# Tuning a minibinder against 5-hydroxyisourate hydrolase

The surface of 5-hydroxyisourate hydrolase covered by this binder consists of β-strands and their adjoining loops. The strands present leucine, valine and histidine side chains, while the C-terminal tail adds a tyrosine and an arginine. A 72-residue minibinder meets this surface with a helix, several strands and loops.

Target sequence: MTTLSTHVLDAVRGVPAAGIAVTLLDPTGTEAVVARTDADGRITGFGADLAPATYRLRFDTGAYFADRGLETFYPEVTITFTVTDTPHLHVPLLLSPFAYSTYRGS

Starting binder: SKIERVLKLLKEMARDDPNGYAEVKRLGENRYQVIIYIDDPRSGTYDVVTINVTEVDGEIPLVVPARRYRRQ

Backbone model:
């Protein structure tokens, strides 16, 4: 069973992306958890332990940038990732209006 | 400055990984790399995540190549 975290950086403003809605989708594509990044841009847990499978994190980037008066190419960003038998998994997002990056953390 | 704030935040993101370590290399004016080493002692591997940080016209595009290594 694996716990999950994320951290979102707003690269255009140089700040954590606070208050962004993030949805965890289970392996069937059903919305399992919806959470929001805190003031530091973090979700430290999604309130569930994940069995090994394929999951998705969906970030509401469109609303985030719209609230800040910025256009974006990304109305949402969805990151599909695999969960194996590790105690924790970190899936961060480095976000700009017209580009993003992620990497696998632990 | 904005680039200094971004560098600070990237170092903090590296600390979200309990076995992680980050270093910052200055490559030139407004050009940096943040290099994150993420050790996986259970698998005998580690990842090197390189975040290229360049400020151009008030924007900081972040390009993140990564490579996994196996300890021998």
């Amino acid at each position: 069973m694996t716990t999950l975290s994320t951290h979102v950086l707003d690269a255009v403003r140089g700040v954590p992306a606070a208050g962004i809605a993030v949805t965890l989708l289970d392996p069937t594509g059903t919305e399992a958890v919806v959470a929001r990044t805190d003031a530091d841009g973090r979700i430290t847990g999604f309130g569930a332990d994940l069995a090994p499978a394929t999951y998705r994190l969906r970030f509401d980037t469109g609303a985030y940038f719209a609230d800040r008066g910025l256009e974006t190419f990304y109305p949402e960003v969805t990151i599909t990732f695999t969960v194996t038998d590790t105690p924790h998994l970190h899936v961060p997002l480095l976000l700009s209006p017209f580009a993003y990056s992620t990497y696998r953390g632990s | 400055s904005k680039i200094e704030r971004v560098l600070k935040l990237l170092k903090e993101m590296a600390r979200d990984d309990p076995n992680g370590y980050a270093e910052v290399k200055r490559l030139g004016e407004n050009r940096y790399q943040v290099i994150i080493y993420i050790d996986d002692p259970r698998s005998g591997t580690y990842d090197v995540v390189t975040i290229n940080v360049t400020e151009v016209d008030g924007e900081i595009p972040l390009v993140v190549p990564a490579r996994r290594y196996r300890r021998q």

All structures and changes in binding described here are computed predictions rather than measurements.

At the start, the binder's helix sets L9, L10 and M13 against a patch that includes target L9, V15, P16 and L94. Binder I38, V49 and V64 gather around target Y103, while binder D16 and D47 form salt bridges with target R42 and R104, respectively. Each mutant is made from the current lead, the best design so far, and compared with it.

## V49I

For V49I, the model expects binding to hold. Position 49, in the binder's third strand, rests against target Y103 with either side chain, although binder R42 loses its contact with target P87. Both residues are β-branched and nonpolar, and the extra carbon seems to add little. The starting design remains the current lead.

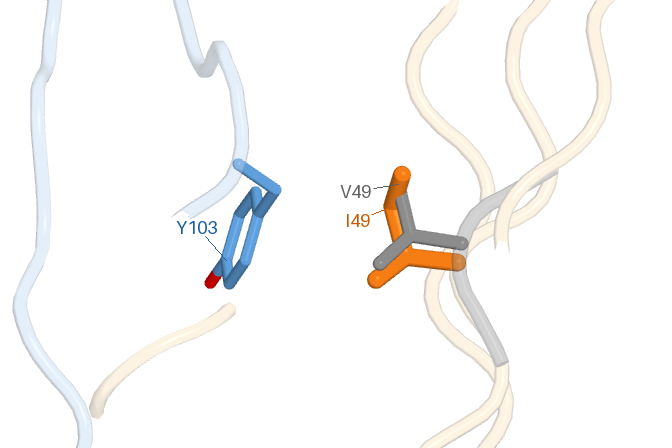
V49I beside target Y103, with the old side chain in gray, the new one in orange and the target in blue. Each close-up shows one of several predicted models, with close polar atoms joined by dashes; some don't hold up in repeat predictions, and the text doesn't count them.

## D16G, D17F and I51L

When D16G, D17F and I51L are applied, contact with the target is predicted to weaken. In the current lead, binder D16 bonds with target H7 and R42, binder D17 hydrogen-bonds to target S106, and binder I51 touches target L94. The mutant cannot be placed reliably, so its contacts are unknown. Glycine removes a polar anchor and may loosen the helix, but any of the changes could be responsible. None is kept.

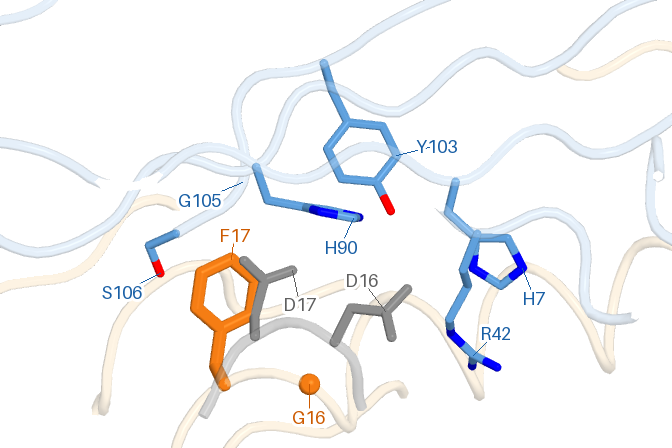
D17F and D16G, laid onto the earlier design's pose, with target H7, R42, H90, Y103, G105 and S106.

## K2L, E12D and D17S

The binder with K2L, E12D and D17S is predicted to outbind the current lead. On the helix, position 2 trades its contacts with target V12 for packing against target R13. Binder E12 only grazes target R42, whereas the shorter D12 forms a salt bridge with it. In the following loop, S17 gives up the aspartate's contacts with target G105 and S106, while binder I38 reaches target G105. The new charge pair may help, but its share is not isolated. All three changes carry forward.

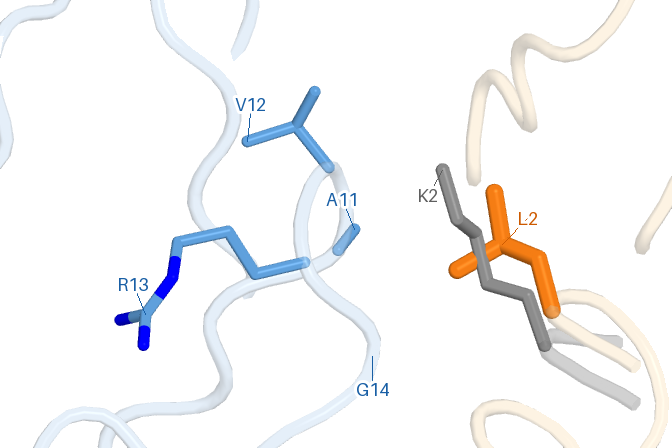
K2L with target A11, V12, R13 and G14.

## D12E, R15E and P18E

With D12E, R15E and P18E, predicted binding suffers. Glutamate at binder position 12 loses the salt bridge to target R42, and binder D16 loses a hydrogen bond to target H90. Helix position 15 has no lasting contact either way. Binder E18 gains a backbone hydrogen bond with target S106, and binder I36 meets target Y103, but these gains apparently do not compensate. The mutant is set aside.

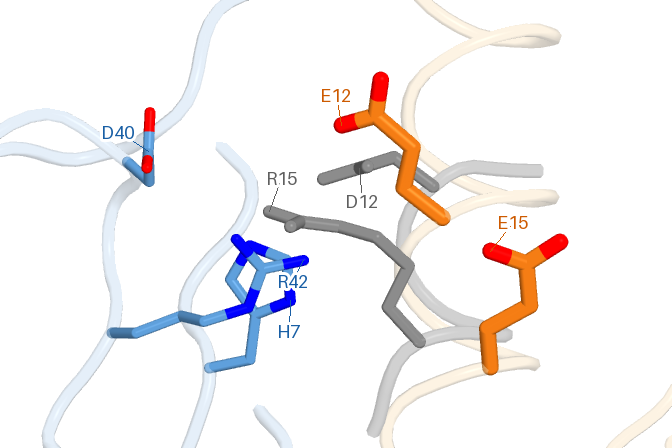
D12E and R15E with target H7, D40 and R42.

## V63P

After V63P, the binder is expected to hold the target far more loosely than the current lead does. Binder V63 lies in a loop and only brushes target S101, and the mutant has no dependable placement. Proline restricts the backbone and might, in this sequence, disturb its neighbors L62 and V64, which both contact the target. Valine stays.

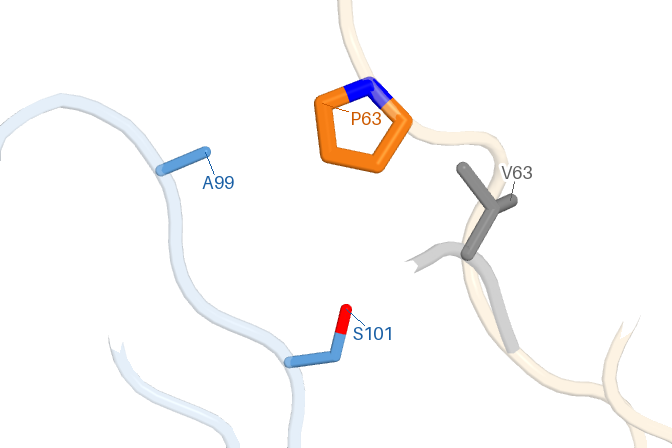
V63P, laid onto the earlier design's pose, with target A99 and S101.

## P18D

For P18D, the model expects binding to fall. This loop proline makes only glancing contact with target S106, whereas aspartate forms a backbone-to-backbone hydrogen bond with it. The contacts therefore do not explain the loss; proline's rigidity may be worth more than the added bond. The change is dropped.

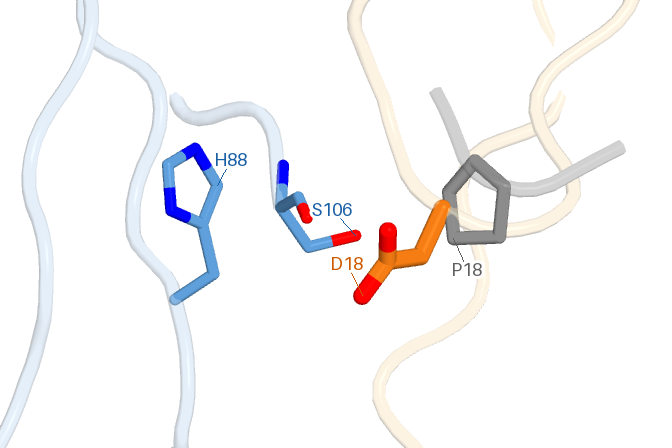
P18D with target H88 and S106.

## Y21T, V63P and P65T

When Y21T, V63P and P65T are applied, contact with the target is predicted to strengthen greatly. Strand positions 21 and 65 have no persistent target contact before or after, and position 63 still only skims target S101. Elsewhere, binder S17 gains a hydrogen bond to the backbone of target G105, while binder D16 loses packing against target H7 and a hydrogen bond to target H90.

These shifts hardly explain so large a gain. Since V63P alone is strongly disfavored, its effect seems to depend on context: perhaps the backbone accepts proline at 63 once the proline at 65 is gone. All three changes enter the current lead.

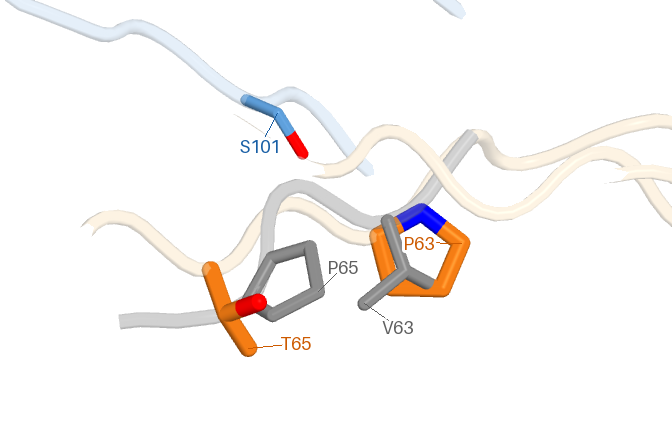
V63P and P65T with target S101.

## D12E, T21Y and R42A

The binder with D12E, T21Y and R42A matches the current lead in predicted binding. Binder E12 loses the salt bridge and backbone hydrogen bond to target R42. The binder's own R42, in a loop, pairs with target D85 and touches target T86 and P87; alanine does neither. Position 21 still makes no stable contact. Neither salt bridge, nor threonine at 21, appears essential here. The current lead is unchanged.

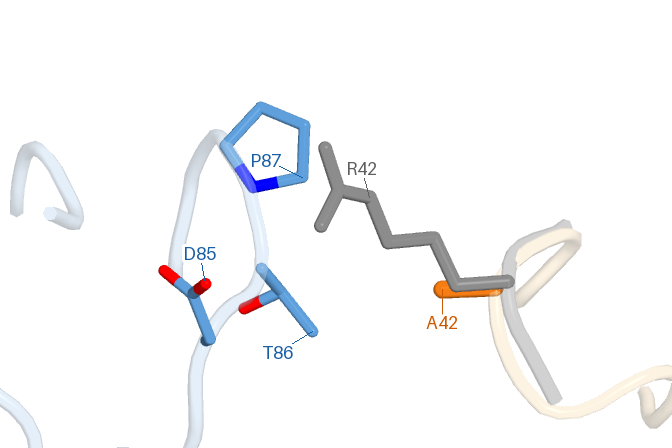
Binder R42A with target D85, T86 and P87.

## L9I, D40Y and I51Q

With L9I, D40Y and I51Q, computed binding suffers severely. On the helix, I9 keeps target L9, V15 and P16 but loses target G14. In the second strand, Y40 replaces a salt bridge to target R104 with hydrogen bonds and packing at target R104 and S106. In the third, polar Q51 leaves target L94 for target Y103. Binder D47 also loses its bridge to target R104, and binder I38 its contact with target Y103. Lost charge pairing and poorer nonpolar packing may both contribute. The changes are discarded.

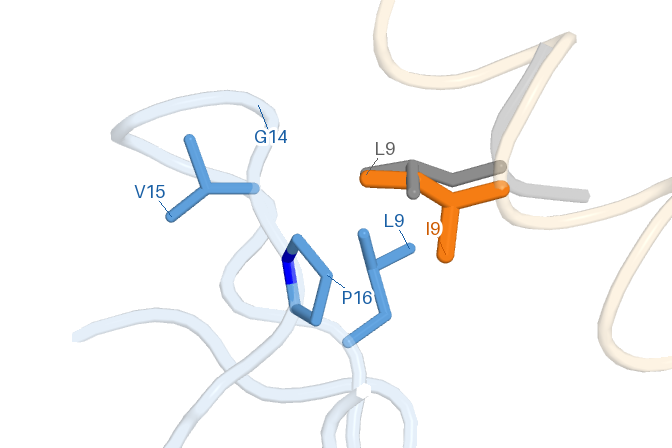
Binder L9I with target L9, G14, V15 and P16.

## M13N, P18H and L62W

After M13N, P18H and L62W, the modelled binder grips the target far more loosely than the current lead does. Binder M13 reaches from the helix to target H7, L9 and L94. Asparagine loses the L94 contact, though it hydrogen-bonds to target H7, H90 and Y103. In the binder's loops, H18 adds a backbone bond to target S106 and W62 retains leucine's contacts. Binder D12 loses its salt bridge and S17 its hydrogen bond.

Burying an amide beside leucines may cost more than its bonds repay, but the lost proline or bulky tryptophan could also matter. None is retained.

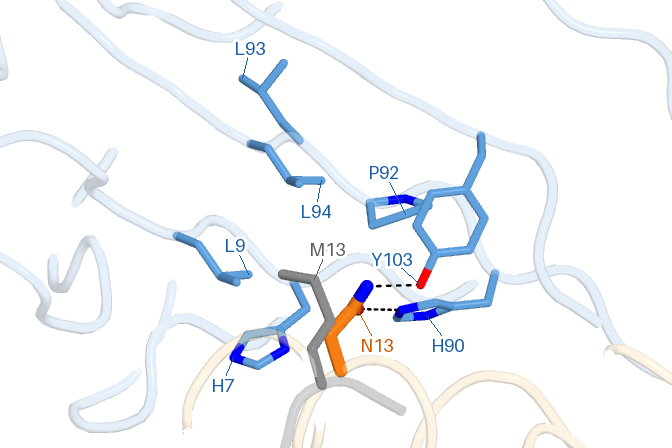
M13N with target H7, L9, H90, P92, L93, L94 and Y103.

## R26K

For R26K, the model expects binding to stay level. This position in the binder's first strand has no sustained target contact with either residue, and the positive charge is conserved, which probably explains the tolerance. Arginine stays.

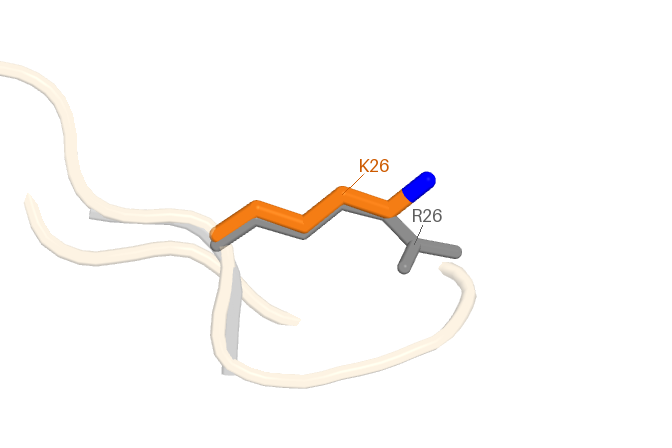
R26K, with no target residue close enough to draw.

## R5M, D40E and D47L

When R5M, D40E and D47L are applied, the hold on the target is expected to weaken. On the helix, M5 still lies against target G14 but lacks arginine's hydrogen bond to the backbone of target R13. Binder E40 preserves a salt bridge to target R104, whereas binder L47 cannot form one and scarcely reaches that arginine. Losing this acidic partner is a plausible cause, though it is not tested alone. The mutant is dropped.

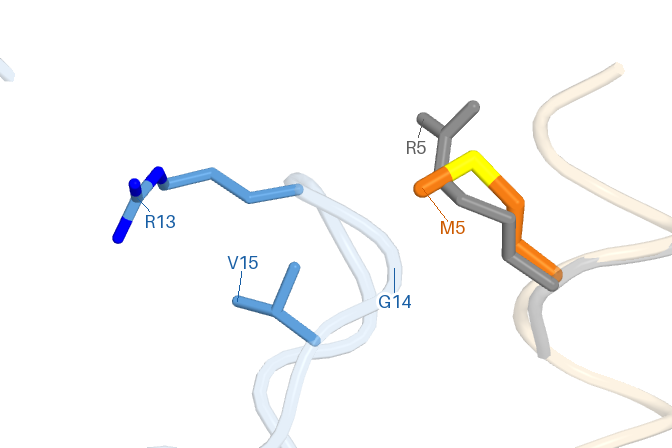
R5M with target R13, G14 and V15.

## D12E, S17D and P18D

The binder with D12E, S17D and P18D is predicted to underperform the current lead. Binder E12 again lets go of target R42. In the loop, D17 touches target S106 but lacks serine's bond to target G105, and binder positions 18 and 38 lose their packing against target S106. Since P18D is unfavorable alone and D12E has appeared in a neutral mutant, the loop is the likelier source. The current lead stands.

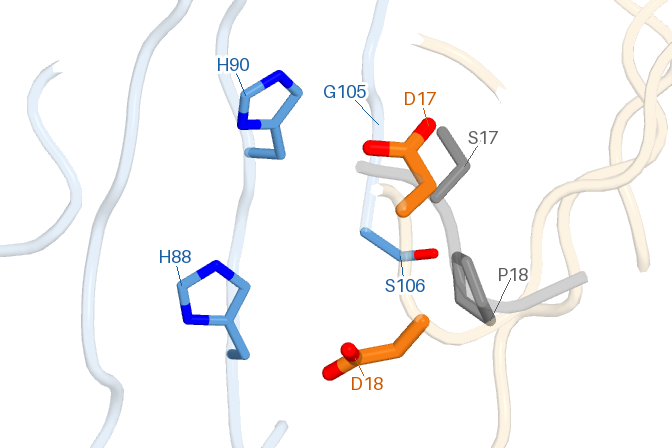
S17D and P18D with target H88, H90, G105 and S106.

## P61S

With P61S, predicted binding improves. Neither residue at this position in the fourth strand makes lasting contact with the target, and the neighboring binder L62 actually loses its packing against target A11. The contacts do not account for the gain; serine may allow the backbone to settle more comfortably. P61S joins the current lead.

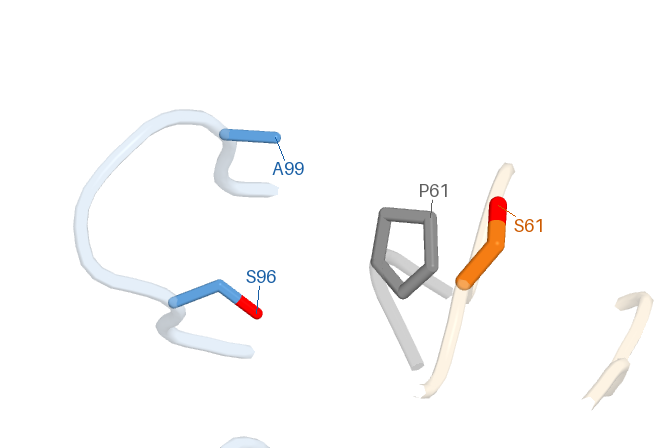
P61S with target S96 and A99.

## R42E, P63V and R67T

After R42E, P63V and R67T, the binder is expected to hold on more loosely than the current lead does. Reversing the charge at binder position 42 removes its salt bridge, hydrogen bond and packing with target D85. Binder V63 loses proline's faint contact with target S101, and binder L62 loses its backbone bond to that serine. Strand position 67 makes no regular contact either way. Charge repulsion or an altered loop shape could be responsible, and the changes are not kept.

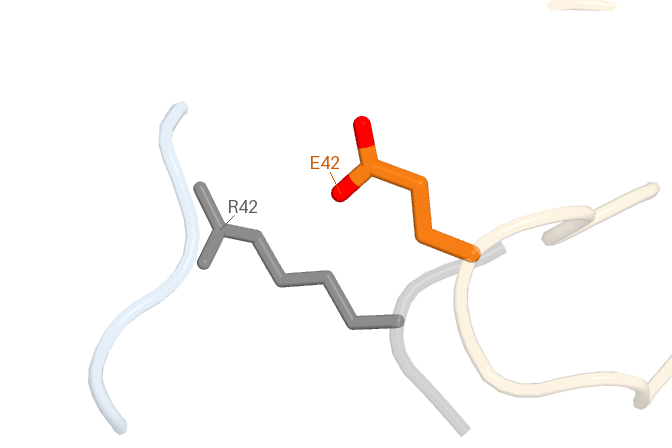
Binder R42E, with the old binder laid onto the new pose and no target residue close enough to draw.

## I36A

For I36A, the model expects binding to drop. Binder I36, in the second strand, leans on target Y103, which alanine does not reach. Binder I51 picks up contact with that tyrosine, while binder S17 loses its bond to target G105. This single change suggests that nonpolar bulk at 36 helps seat the target's tail. Isoleucine stays.

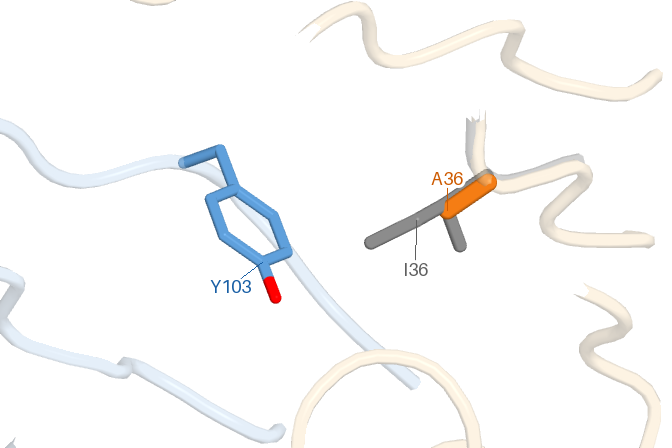
I36A with target Y103.

## R5Q

When R5Q is applied, predicted binding persists about unchanged. Glutamine on the helix keeps the packing against target G14 but loses the hydrogen bond to the backbone of target R13. That bond appears dispensable, so its loss is an unlikely explanation for the earlier mutant containing R5M. The current lead retains arginine.

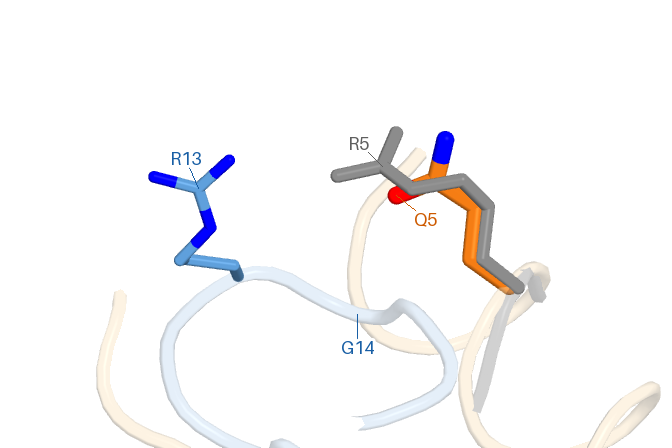
R5Q with target R13 and G14.

## L9S, D40R and V64M

The binder with L9S, D40R and V64M falls far short of the current lead in predicted binding. Small, polar S9 hardly reaches target L9, G14, V15 and P16, although binder V6 now touches target G14. Binder R40 bonds to the backbone of target R104 and S106, but replaces a salt bridge with neighboring positive charges. In the fifth strand, M64 adds target L94 to valine's contacts.

Binder D47 also loses its bridge to target R104, and binder R42 and L62 lose hydrogen bonds to target D85 and S101, respectively. Lost packing and repulsion are both plausible causes. The mutant is discarded.

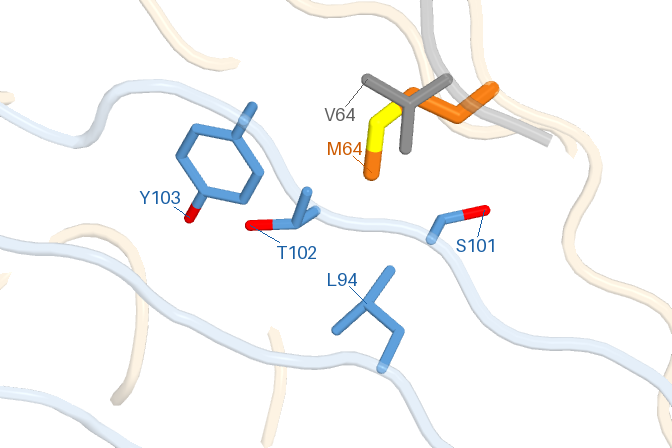
V64M with target L94, S101, T102 and Y103.

## The resulting binder

The best design is the lead obtained with P61S, which also carries K2L, E12D, D17S, Y21T, V63P and P65T. It is predicted to bind far better than the start, and its interface is modelled with confidence.

Final binder: SLIERVLKLLKDMARDSPNGTAEVKRLGENRYQVIIYIDDPRSGTYDVVTINVTEVDGEISLPVTARRYRRQ

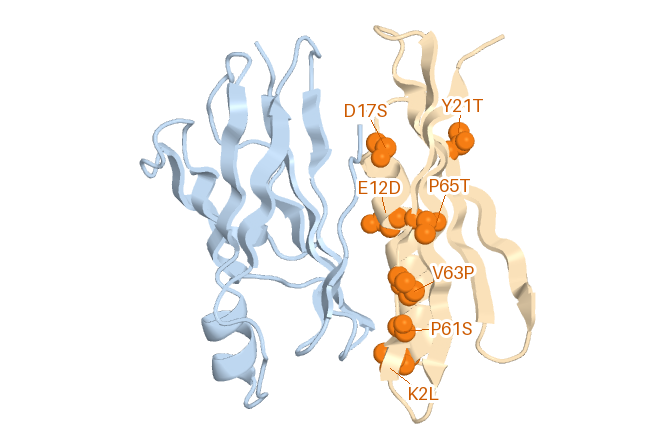
The whole final complex, with the target in pale blue, the binder in pale orange and side chains that differ from the start as orange spheres.

## What this target wants from a binder

The predictions favor a nonpolar center. Binder L9, L10 and M13 cover the patch around target L9, binder I51 and L62 meet target L94, and binder I36, I38, V49 and V64 surround target Y103. The case for bulk is clearest at binder position 36. Polar residues at 9, 13 and 51 also look best avoided, although they appear only alongside other changes.

Around this center, the favored designs pair acids at binder positions 40 and 47 with target R104, and binder D16 with target H7 and R42. Every mutant that removes one of these charges fares worse, again in combination. The polar contacts of binder R5, D12 and R42 seem more negotiable, though an acid at 42 is a doubtful neighbor for target D85.

The predictions also favor proline at binder position 18, serine at 61, and proline at 63 when accompanied by threonine at 65, probably for reasons of backbone shape. They give no support to adding hydrogen bonds at the expense of that shape, of nonpolar packing or of the charge pairing with target R104.